Design review of a minibinder for the diol dehydratase-reactivating factor small subunit

The starting design was a two-helix minibinder of 63 residues, with no reliably predicted position on its target, the diol dehydratase-reactivating factor small subunit from Klebsiella michiganensis. All structures and binding outcomes here were computed, and none was measured.

Target sequence: MNGNHSAPAIAIAVIDGCDGLWREVLLGIEEEGIPFRLQHHPAGEVVDSAWQAARSSPLLVGIACDRHMLVVHYKNLPASAPLFTLMHHQDSQAHRNTGNNAARLVKGIPFRDLNSEATGEQQDE

Starting binder sequence: ESELERIAEELDEAMEKVLQAYIKLRDSKNANKEELKMLQKIHAKLTIAYNEVKYQLEEEERQ

The two are predicted to dock like this:
Amino acid sequence: MNGNHSAPAIAIAVIDGCDGLWREVLLGIEEEGIPFRLQHHPAGEVVDSAWQAARSSPLLVGIACDRHMLVVHYKNLPASAPLFTLMHHQDSQAHRNTGNNAARLVKGIPFRDLNSEATGEQQDE
Amino acid sequence: ESELERIAEELDEAMEKVLQAYIKLRDSKNANKEELKMLQKIHAKLTIAYNEVKYQLEEEERQ
Repeated sequence: MNGNHSAPAIAIAVIDGCDGLWREVLLGIEEEGIPFRLQHHPAGEVVDSAWQAARSSPLLVGIACDRHMLVVHYKNLPASAPLFTLMHHQDSQAHRNTGNNAARLVKGIPFRDLNSEATGEQQDE
Repeated sequence: ESELERIAEELDEAMEKVLQAYIKLRDSKNANKEELKMLQKIHAKLTIAYNEVKYQLEEEERQ
């Protein structure tokens, strides 16, 4: 039982109040047992916000989201090269797995596979 | 300052380099899932070691 202290948490920069769009990601983090804290921002670029969140987190992992995408970043990676990028239109399994993987990055265990949906990117006629 | 601070810095640098290698391999045409898992496991072990060193440093600072 390690929840009696003010434990470090994954910092999540929520841009323009978008956290409701990403509940499946948050559930993915929660089911892995890692705490997170939402930090609300009125505006910002999501990749840079995730990088700044990672730098401010004692868990070394930062997340940011806007209405279109969610980014998982890591302390000291180049700011332009985040670890994971998730588009909101991807399916709920991709959302859940991204949350799992952010938590697993903190815990030091293997990532879940993010490519479970149909792999056909060519849908033109 | 202390030996533990130097060790933490070296572990931090190793962790970032391993993740950069992971990203480069994942994005390459030659990606191999077992090699990616190996890199993730290496990062995980470094993360555990880094956290142990950081906790010890915090304990020393409480004096």

Each variant was made by replacing binder residues in the running best, and its replacements were carried forward only if it became the new running best.

1. The first variant combined D12->E, Y22->F and R26->M in helix 1 with H43->K in helix 2, none of which had defined partners. It was predicted to bind more weakly than the start. It too lacked a settled position, so no contacts could explain the decline.

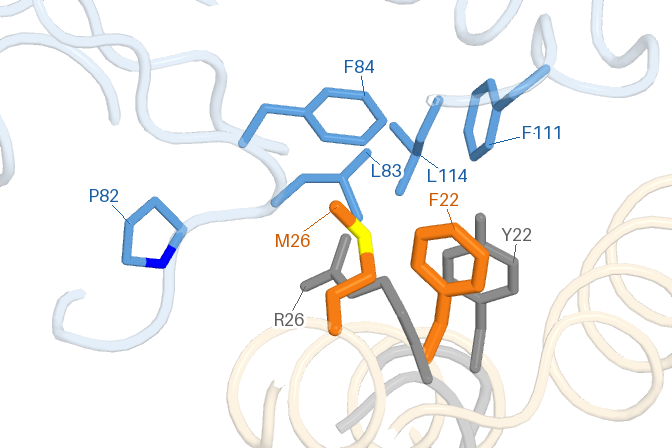
Y22->F and R26->M with target P82, L83, F84, F111 and L114, showing old side chains in gray, new ones in orange and target residues in blue. In every panel, a dashed line is a polar contact in that particular model; some don't hold up in repeat predictions, and the text doesn't count them.

2. D12->E was made alone, again at an aspartate with no defined partner. This was a far better predicted binder and became the running best. E12 lay against target L60 and K75 and formed a salt bridge with K75, probably helped by glutamate's extra methylene. By inference, the other replacements in variant 1, singly or together, had cancelled this benefit.

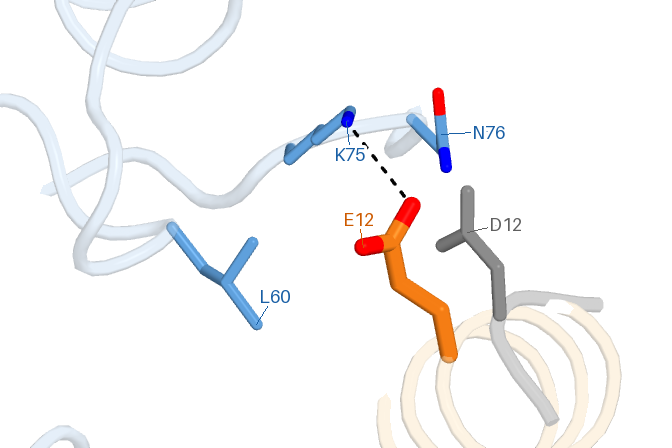
D12->E with target L60, K75 and N76.

3. A44->L enlarged a helix 2 alanine that rested on target loop residues G108 and I109. Predicted binding was much weaker, and the binder could no longer be placed reliably. The helix probably ran too close to this loop to accommodate leucine.

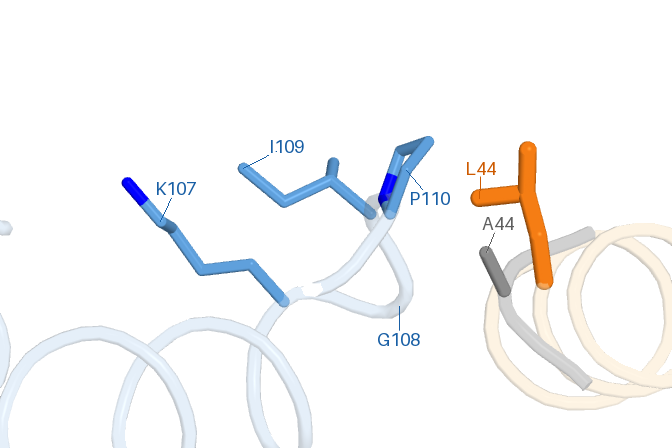
A44->L with target K107, G108, I109 and P110.

4. S2->T, M15->I, Q40->S and K41->R came together. Binder S2, in a loop, had no stable partner, while M15 in helix 1 grazed target L60 and Y74. In helix 2, Q40 lay on target F111 and hydrogen-bonded to its backbone, and K41 brushed target P110. Predicted binding was essentially unchanged. I15 packed against target Y74, S40 kept the hydrogen bond without the packing, and R41 still brushed P110. Binder H43 lost a hydrogen bond to Y74, so gains and losses may have balanced.

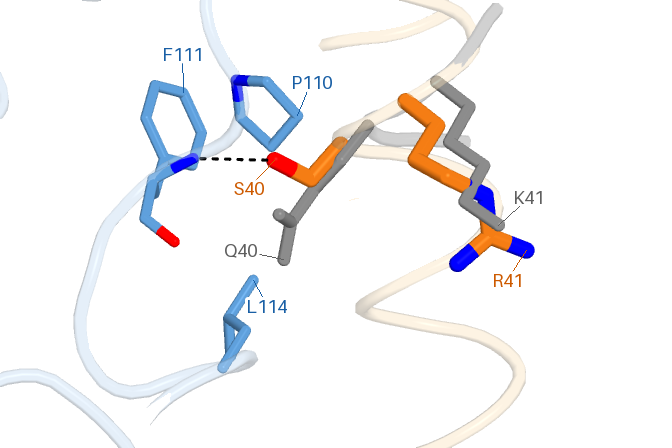
Q40->S and K41->R with target P110, F111 and L114.

5. Q40->L, T47->L and E61->F made helix 2 more hydrophobic. Q40 had hydrogen-bonded to target F111, T47 had rested on target G108, and E61 had no regular partner. The variant was a much poorer predicted binder, with no dependable placement. Leucine cannot make a side-chain hydrogen bond at 40 and may have crowded the target loop at 47, but neither effect was isolated.

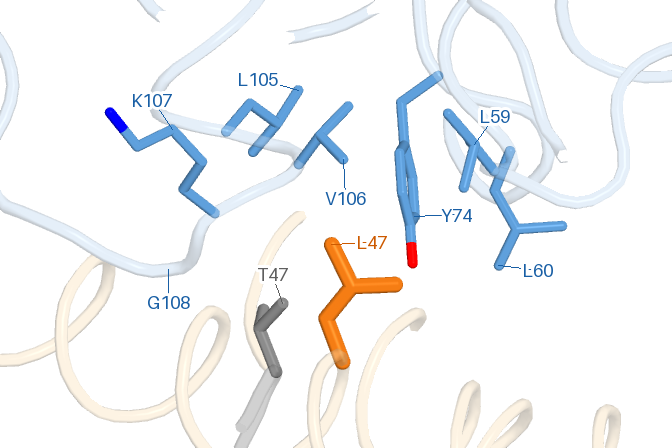
T47->L with target L60, Y74 and L105 through G108.

6. E12->K reversed the charge facing target K75, while K41->V and I48->W replaced residues that lightly touched the target, at P110 and at K107 and G108 respectively. The design was predicted to bind far more weakly and lost its defined position. Repulsion between the lysines was a plausible cause, as was tryptophan's bulk.

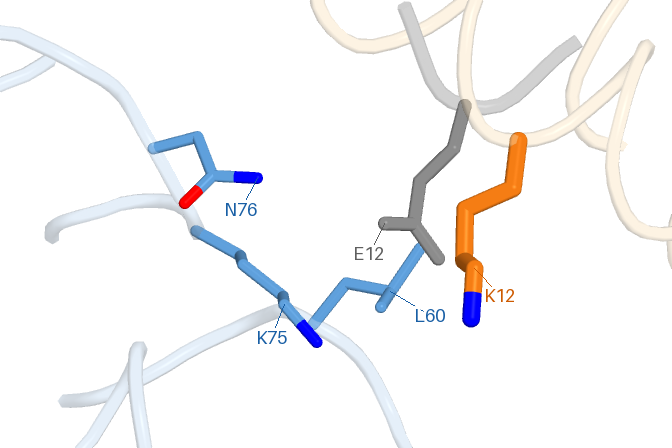
E12->K with target L60, K75 and N76.

7. This variant carried E12->Y, Q20->M, A44->F and Y50->W. On the target, E12 had met L60 and K75, Q20 had met P78, A44 had met G108 and I109, and Y50 had met L60. A much poorer predicted binder resulted, and its placement was uncertain. The lost salt bridge may have mattered, and phenylalanine at 44 probably crowded the loop, as suspected for leucine.

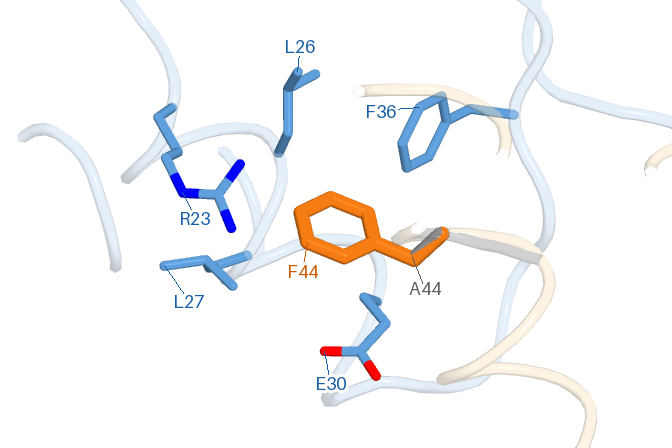
A44->F with target R23, L26, L27, E30 and F36, the old binder overlaid on the new pose.

8. M15->I, E16->G and Q20->E altered helix 1. M15 had grazed target L60 and Y74, E16 had lain against target N76 and L77, and Q20 against target P78. Predicted to bind more tightly, this became the running best. I15 packed against Y74, G16 skimmed the target, and E20 kept the P78 contact. The backbone of binder E12 now hydrogen-bonded to Y74 and N76, and binder L19 reached L77, although binder Q40 and H43 lost hydrogen bonds. Glycine usually destabilizes a helix, but here it may have allowed a closer approach.

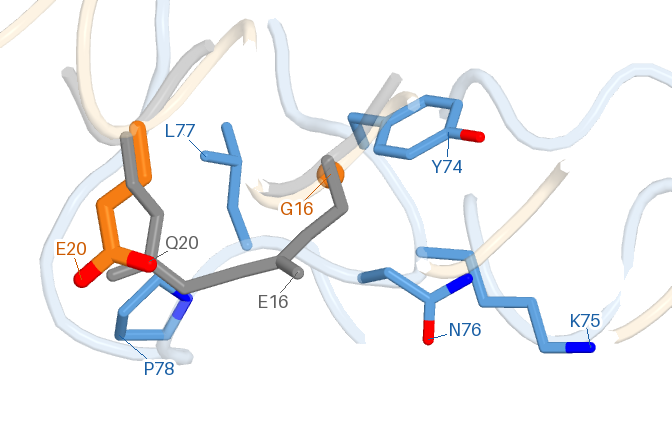
E16->G and Q20->E with target Y74 through P78.

9. E12->V, I15->L, L19->Y and I23->M reworked the contact face of helix 1. E12 had paired with target K75, I15 had touched target Y74, L19 had lain among target Y74, L77 and L105, and I23 had met target L77 and L83. Predicted binding weakened sharply, and no reliable arrangement emerged. Losing the acid or forcing tyrosine into the hydrophobic patch could have been responsible.

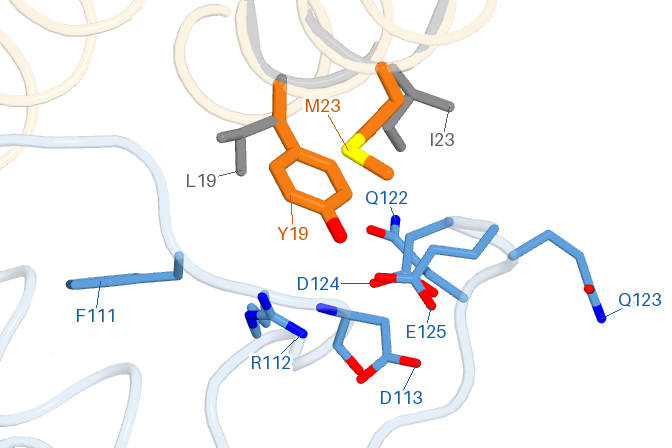
L19->Y and I23->M with target F111 through D113 and Q122 through E125, the old binder overlaid on the new pose.

10. E10->A trimmed a helix 1 residue with no lasting target contact. The variant was predicted to bind about as well as the running best and was not kept. A10 also stayed clear of the target, and a new salt bridge from binder K37 to target D124 brought no evident benefit.

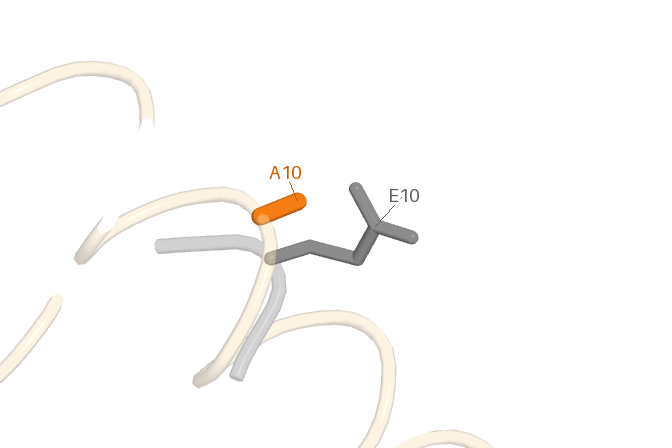
E10->A, with no target residue near enough to draw.

11. L19->M and I23->F changed residues on the hydrophobic patch around target L77, while T47->N and Y50->F changed those resting on target G108 and L60 respectively. The result was a far poorer predicted binder that could not be placed with confidence. The patch may demand a particular shape as well as hydrophobicity, though the helix 2 replacements could equally have done the damage.

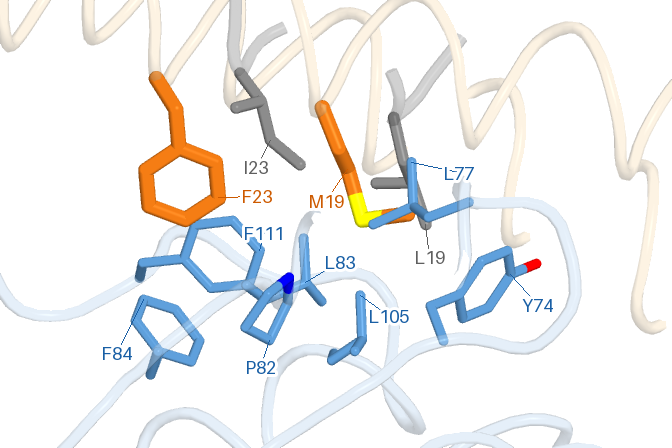
L19->M and I23->F with target Y74, L77, L83, L105 and F111.

12. A21->L enlarged a helix 1 residue that had no consistent partner. The design was predicted to bind more weakly. L21 found no partner either. Binder L19 gained contact with target L83 and F111, while binder Q40 and H43 left target P110 and G108. This suggested a shift in seating, but the contacts did not reveal its cause.

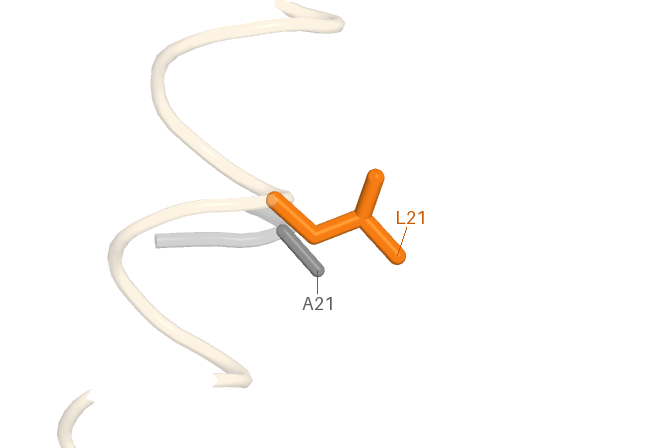
A21->L, with no target residue near enough to draw.

13. I15->Y put an aromatic ring where isoleucine had packed against target Y74. Predicted binding fell steeply, even though Y15 kept that contact, reached target L105 and hydrogen-bonded to its backbone. Binder Q40 and H43 again left target P110 and G108, so the ring may have gained its contacts at the expense of helix 2.

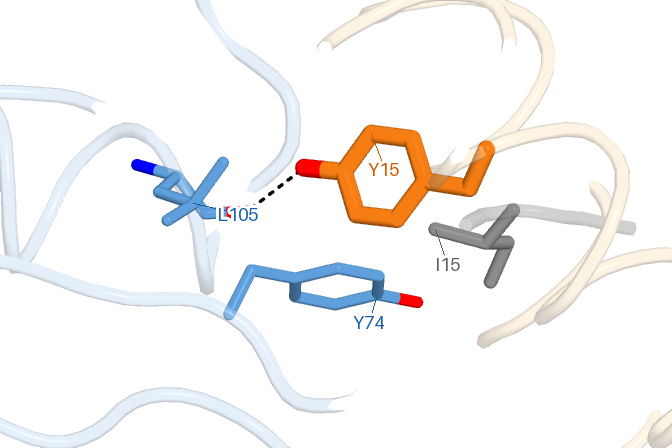
I15->Y with target Y74 and L105.

14. G16->M added a side chain where glycine had skimmed target Y74, N76 and L77. This made a much poorer predicted binder. M16 lay against N76 and L77, but binder E12 lost its backbone hydrogen bonds and binder L19 left L77. These were the contacts gained in variant 8, suggesting that a long side chain at 16, whether glutamate or methionine, held the helix away.

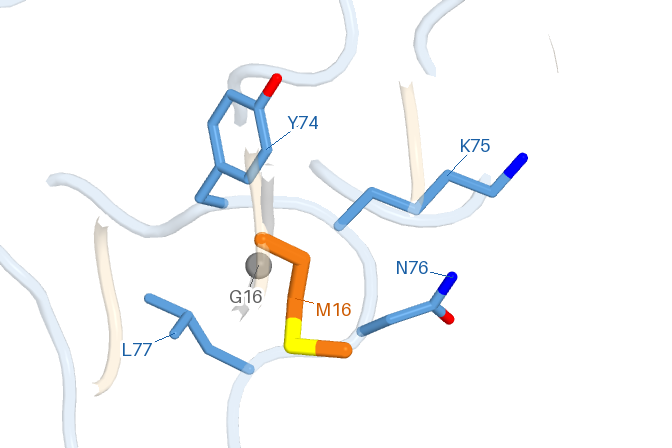
G16->M with target Y74, K75, N76 and L77.

15. E12->I replaced the glutamate that touched target L60, paired with target K75 and bonded through its own backbone to target Y74 and N76. The variant was predicted to bind much more weakly. I12 packed against L60 and N76, but the salt bridge and hydrogen bonds were gone. Hydrophobic contact apparently could not make up for them.

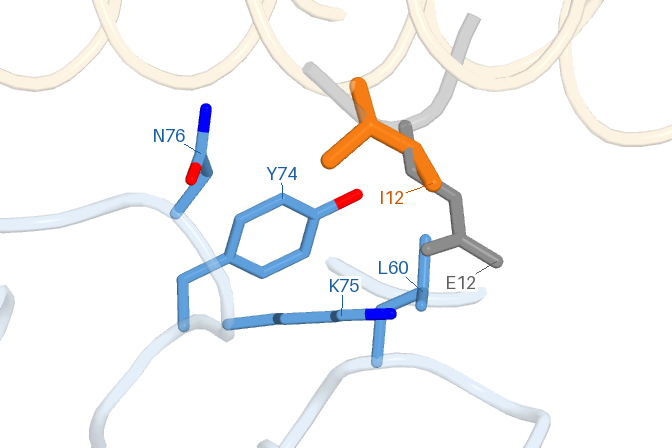
E12->I with target L60, Y74, K75 and N76.

16. Q40->S, Y50->R and Y55->R were made in helix 2, where Q40 had touched target P110, Y50 had lain on target L60, and Y55 had no stable partner. This better predicted binder became the running best. S40 and R50 kept those contacts and added hydrogen bonds to the target backbone at F111 and P58 respectively, while R55 stayed free. Binder L19 also reached target L83 and F111. The new bonds plausibly secured the helix, though no single replacement could be credited.

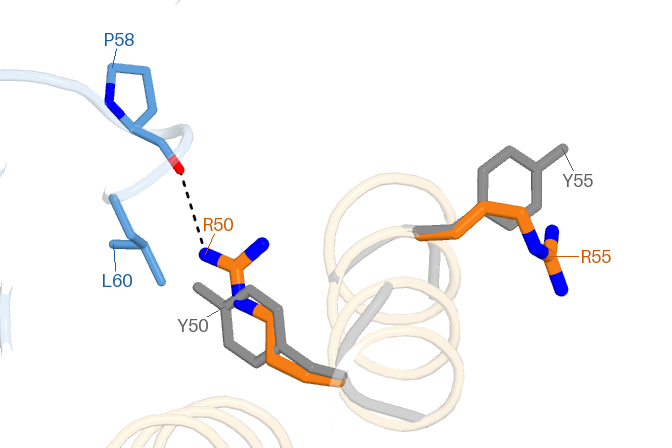
Y50->R and Y55->R with target P58 and L60, the old binder overlaid on the new pose.

17. E13->Q, L19->V, E20->L and S40->I were combined. E13 had brushed target N76, and L19 had nestled among target Y74, L77, L83, L105 and F111. E20 had lain on target L77 and P78, and S40 had bonded to the F111 backbone. Binding was predicted to be far weaker. Q13 and L20 kept their predecessors' contacts, but V19 reached only L77 and L83, and I40 packed without the hydrogen bond. An underfilled patch and that lost bond were the likeliest causes.

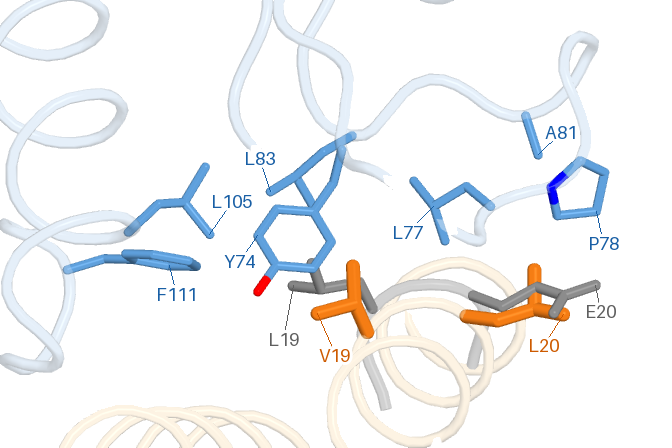
L19->V and E20->L with target Y74, L77, P78, L83, L105 and F111.

18. S2->T, E35->I and K37->R replaced residues without lasting contacts, alongside H43->T, whose histidine had packed against target L105 and F111 and bonded to the backbone of target I109. The variant was predicted to bind slightly more tightly and became the running best. R37, in helix 2, formed a salt bridge with target D113, T43 only grazed L105, and T2 and I35 stayed free. The new charge pair may have just outweighed the histidine's lost contacts.

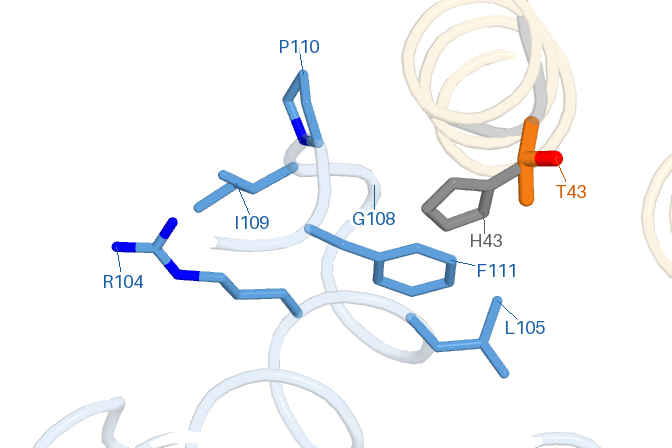
H43->T with target R104, L105 and G108 through F111.

19. K17->V and R55->E changed residues without regular partners, and I48->V shortened one resting on target G108. Predicted binding hardly moved, so the running best stood. V48 still met G108 and the other two stayed free, which probably explained the tolerance, although binder E20 lost contact with target L77.

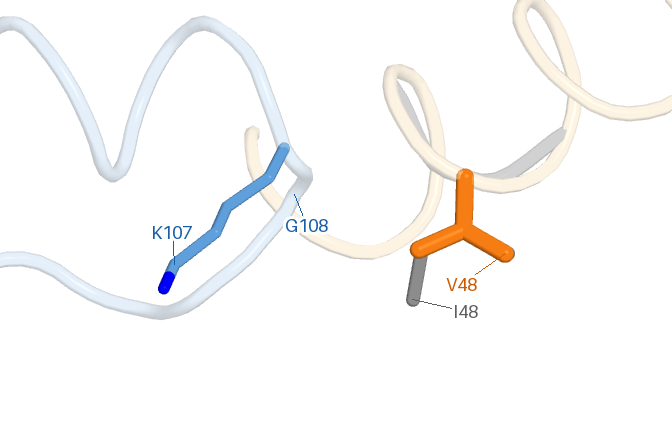
I48->V with target K107 and G108.

The best design overall was variant 18, a far better predicted binder than the start, with a confidently modelled interface. It carried S2->T, D12->E, M15->I, E16->G, Q20->E, E35->I, K37->R, Q40->S, H43->T, Y50->R and Y55->R.

Final binder sequence: ETELERIAEELEEAIGKVLEAYIKLRDSKNANKEILRMLSKITAKLTIARNEVKRQLEEEERQ

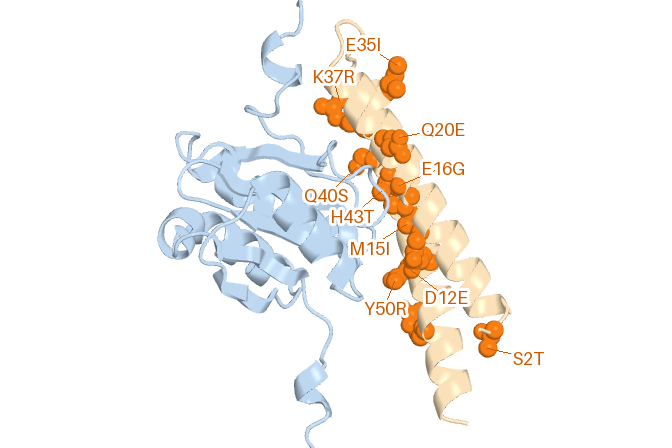
The final complex, with the target in pale blue, the binder in pale orange and side chains that differ from the start as orange spheres.

On binder helix 1, the predictions favored glutamate at 12, isoleucine over tyrosine at 15, and glycine at 16, each supported by a single replacement. E12 ended against target L60 with its backbone bonded to target Y74. Its salt bridge to target K75 was absent from the final model, so charge may not have been its whole value. Binder L19 and I23 covered the hydrophobic patch around target L77 and L83, flanked by binder E20, Y22 and R26. Leucine appeared to suit position 19, though its alternatives came only in combinations.

On helix 2, the predictions favored a small residue at 44, where alanine fitted against target G108 to P110, with binder T47 and I48 also resting on G108. Combined replacements pointed to polar side chains around this contact: S40 and R50 for the target backbone at F111 and P58, and R37 for target D113. Binder N51, never varied, bonded to the backbone of target V106. The predictions argued against added bulk at 15, 16 or 44, against giving up glutamate at 12 and, less certainly, against hydrophobic residues at 40.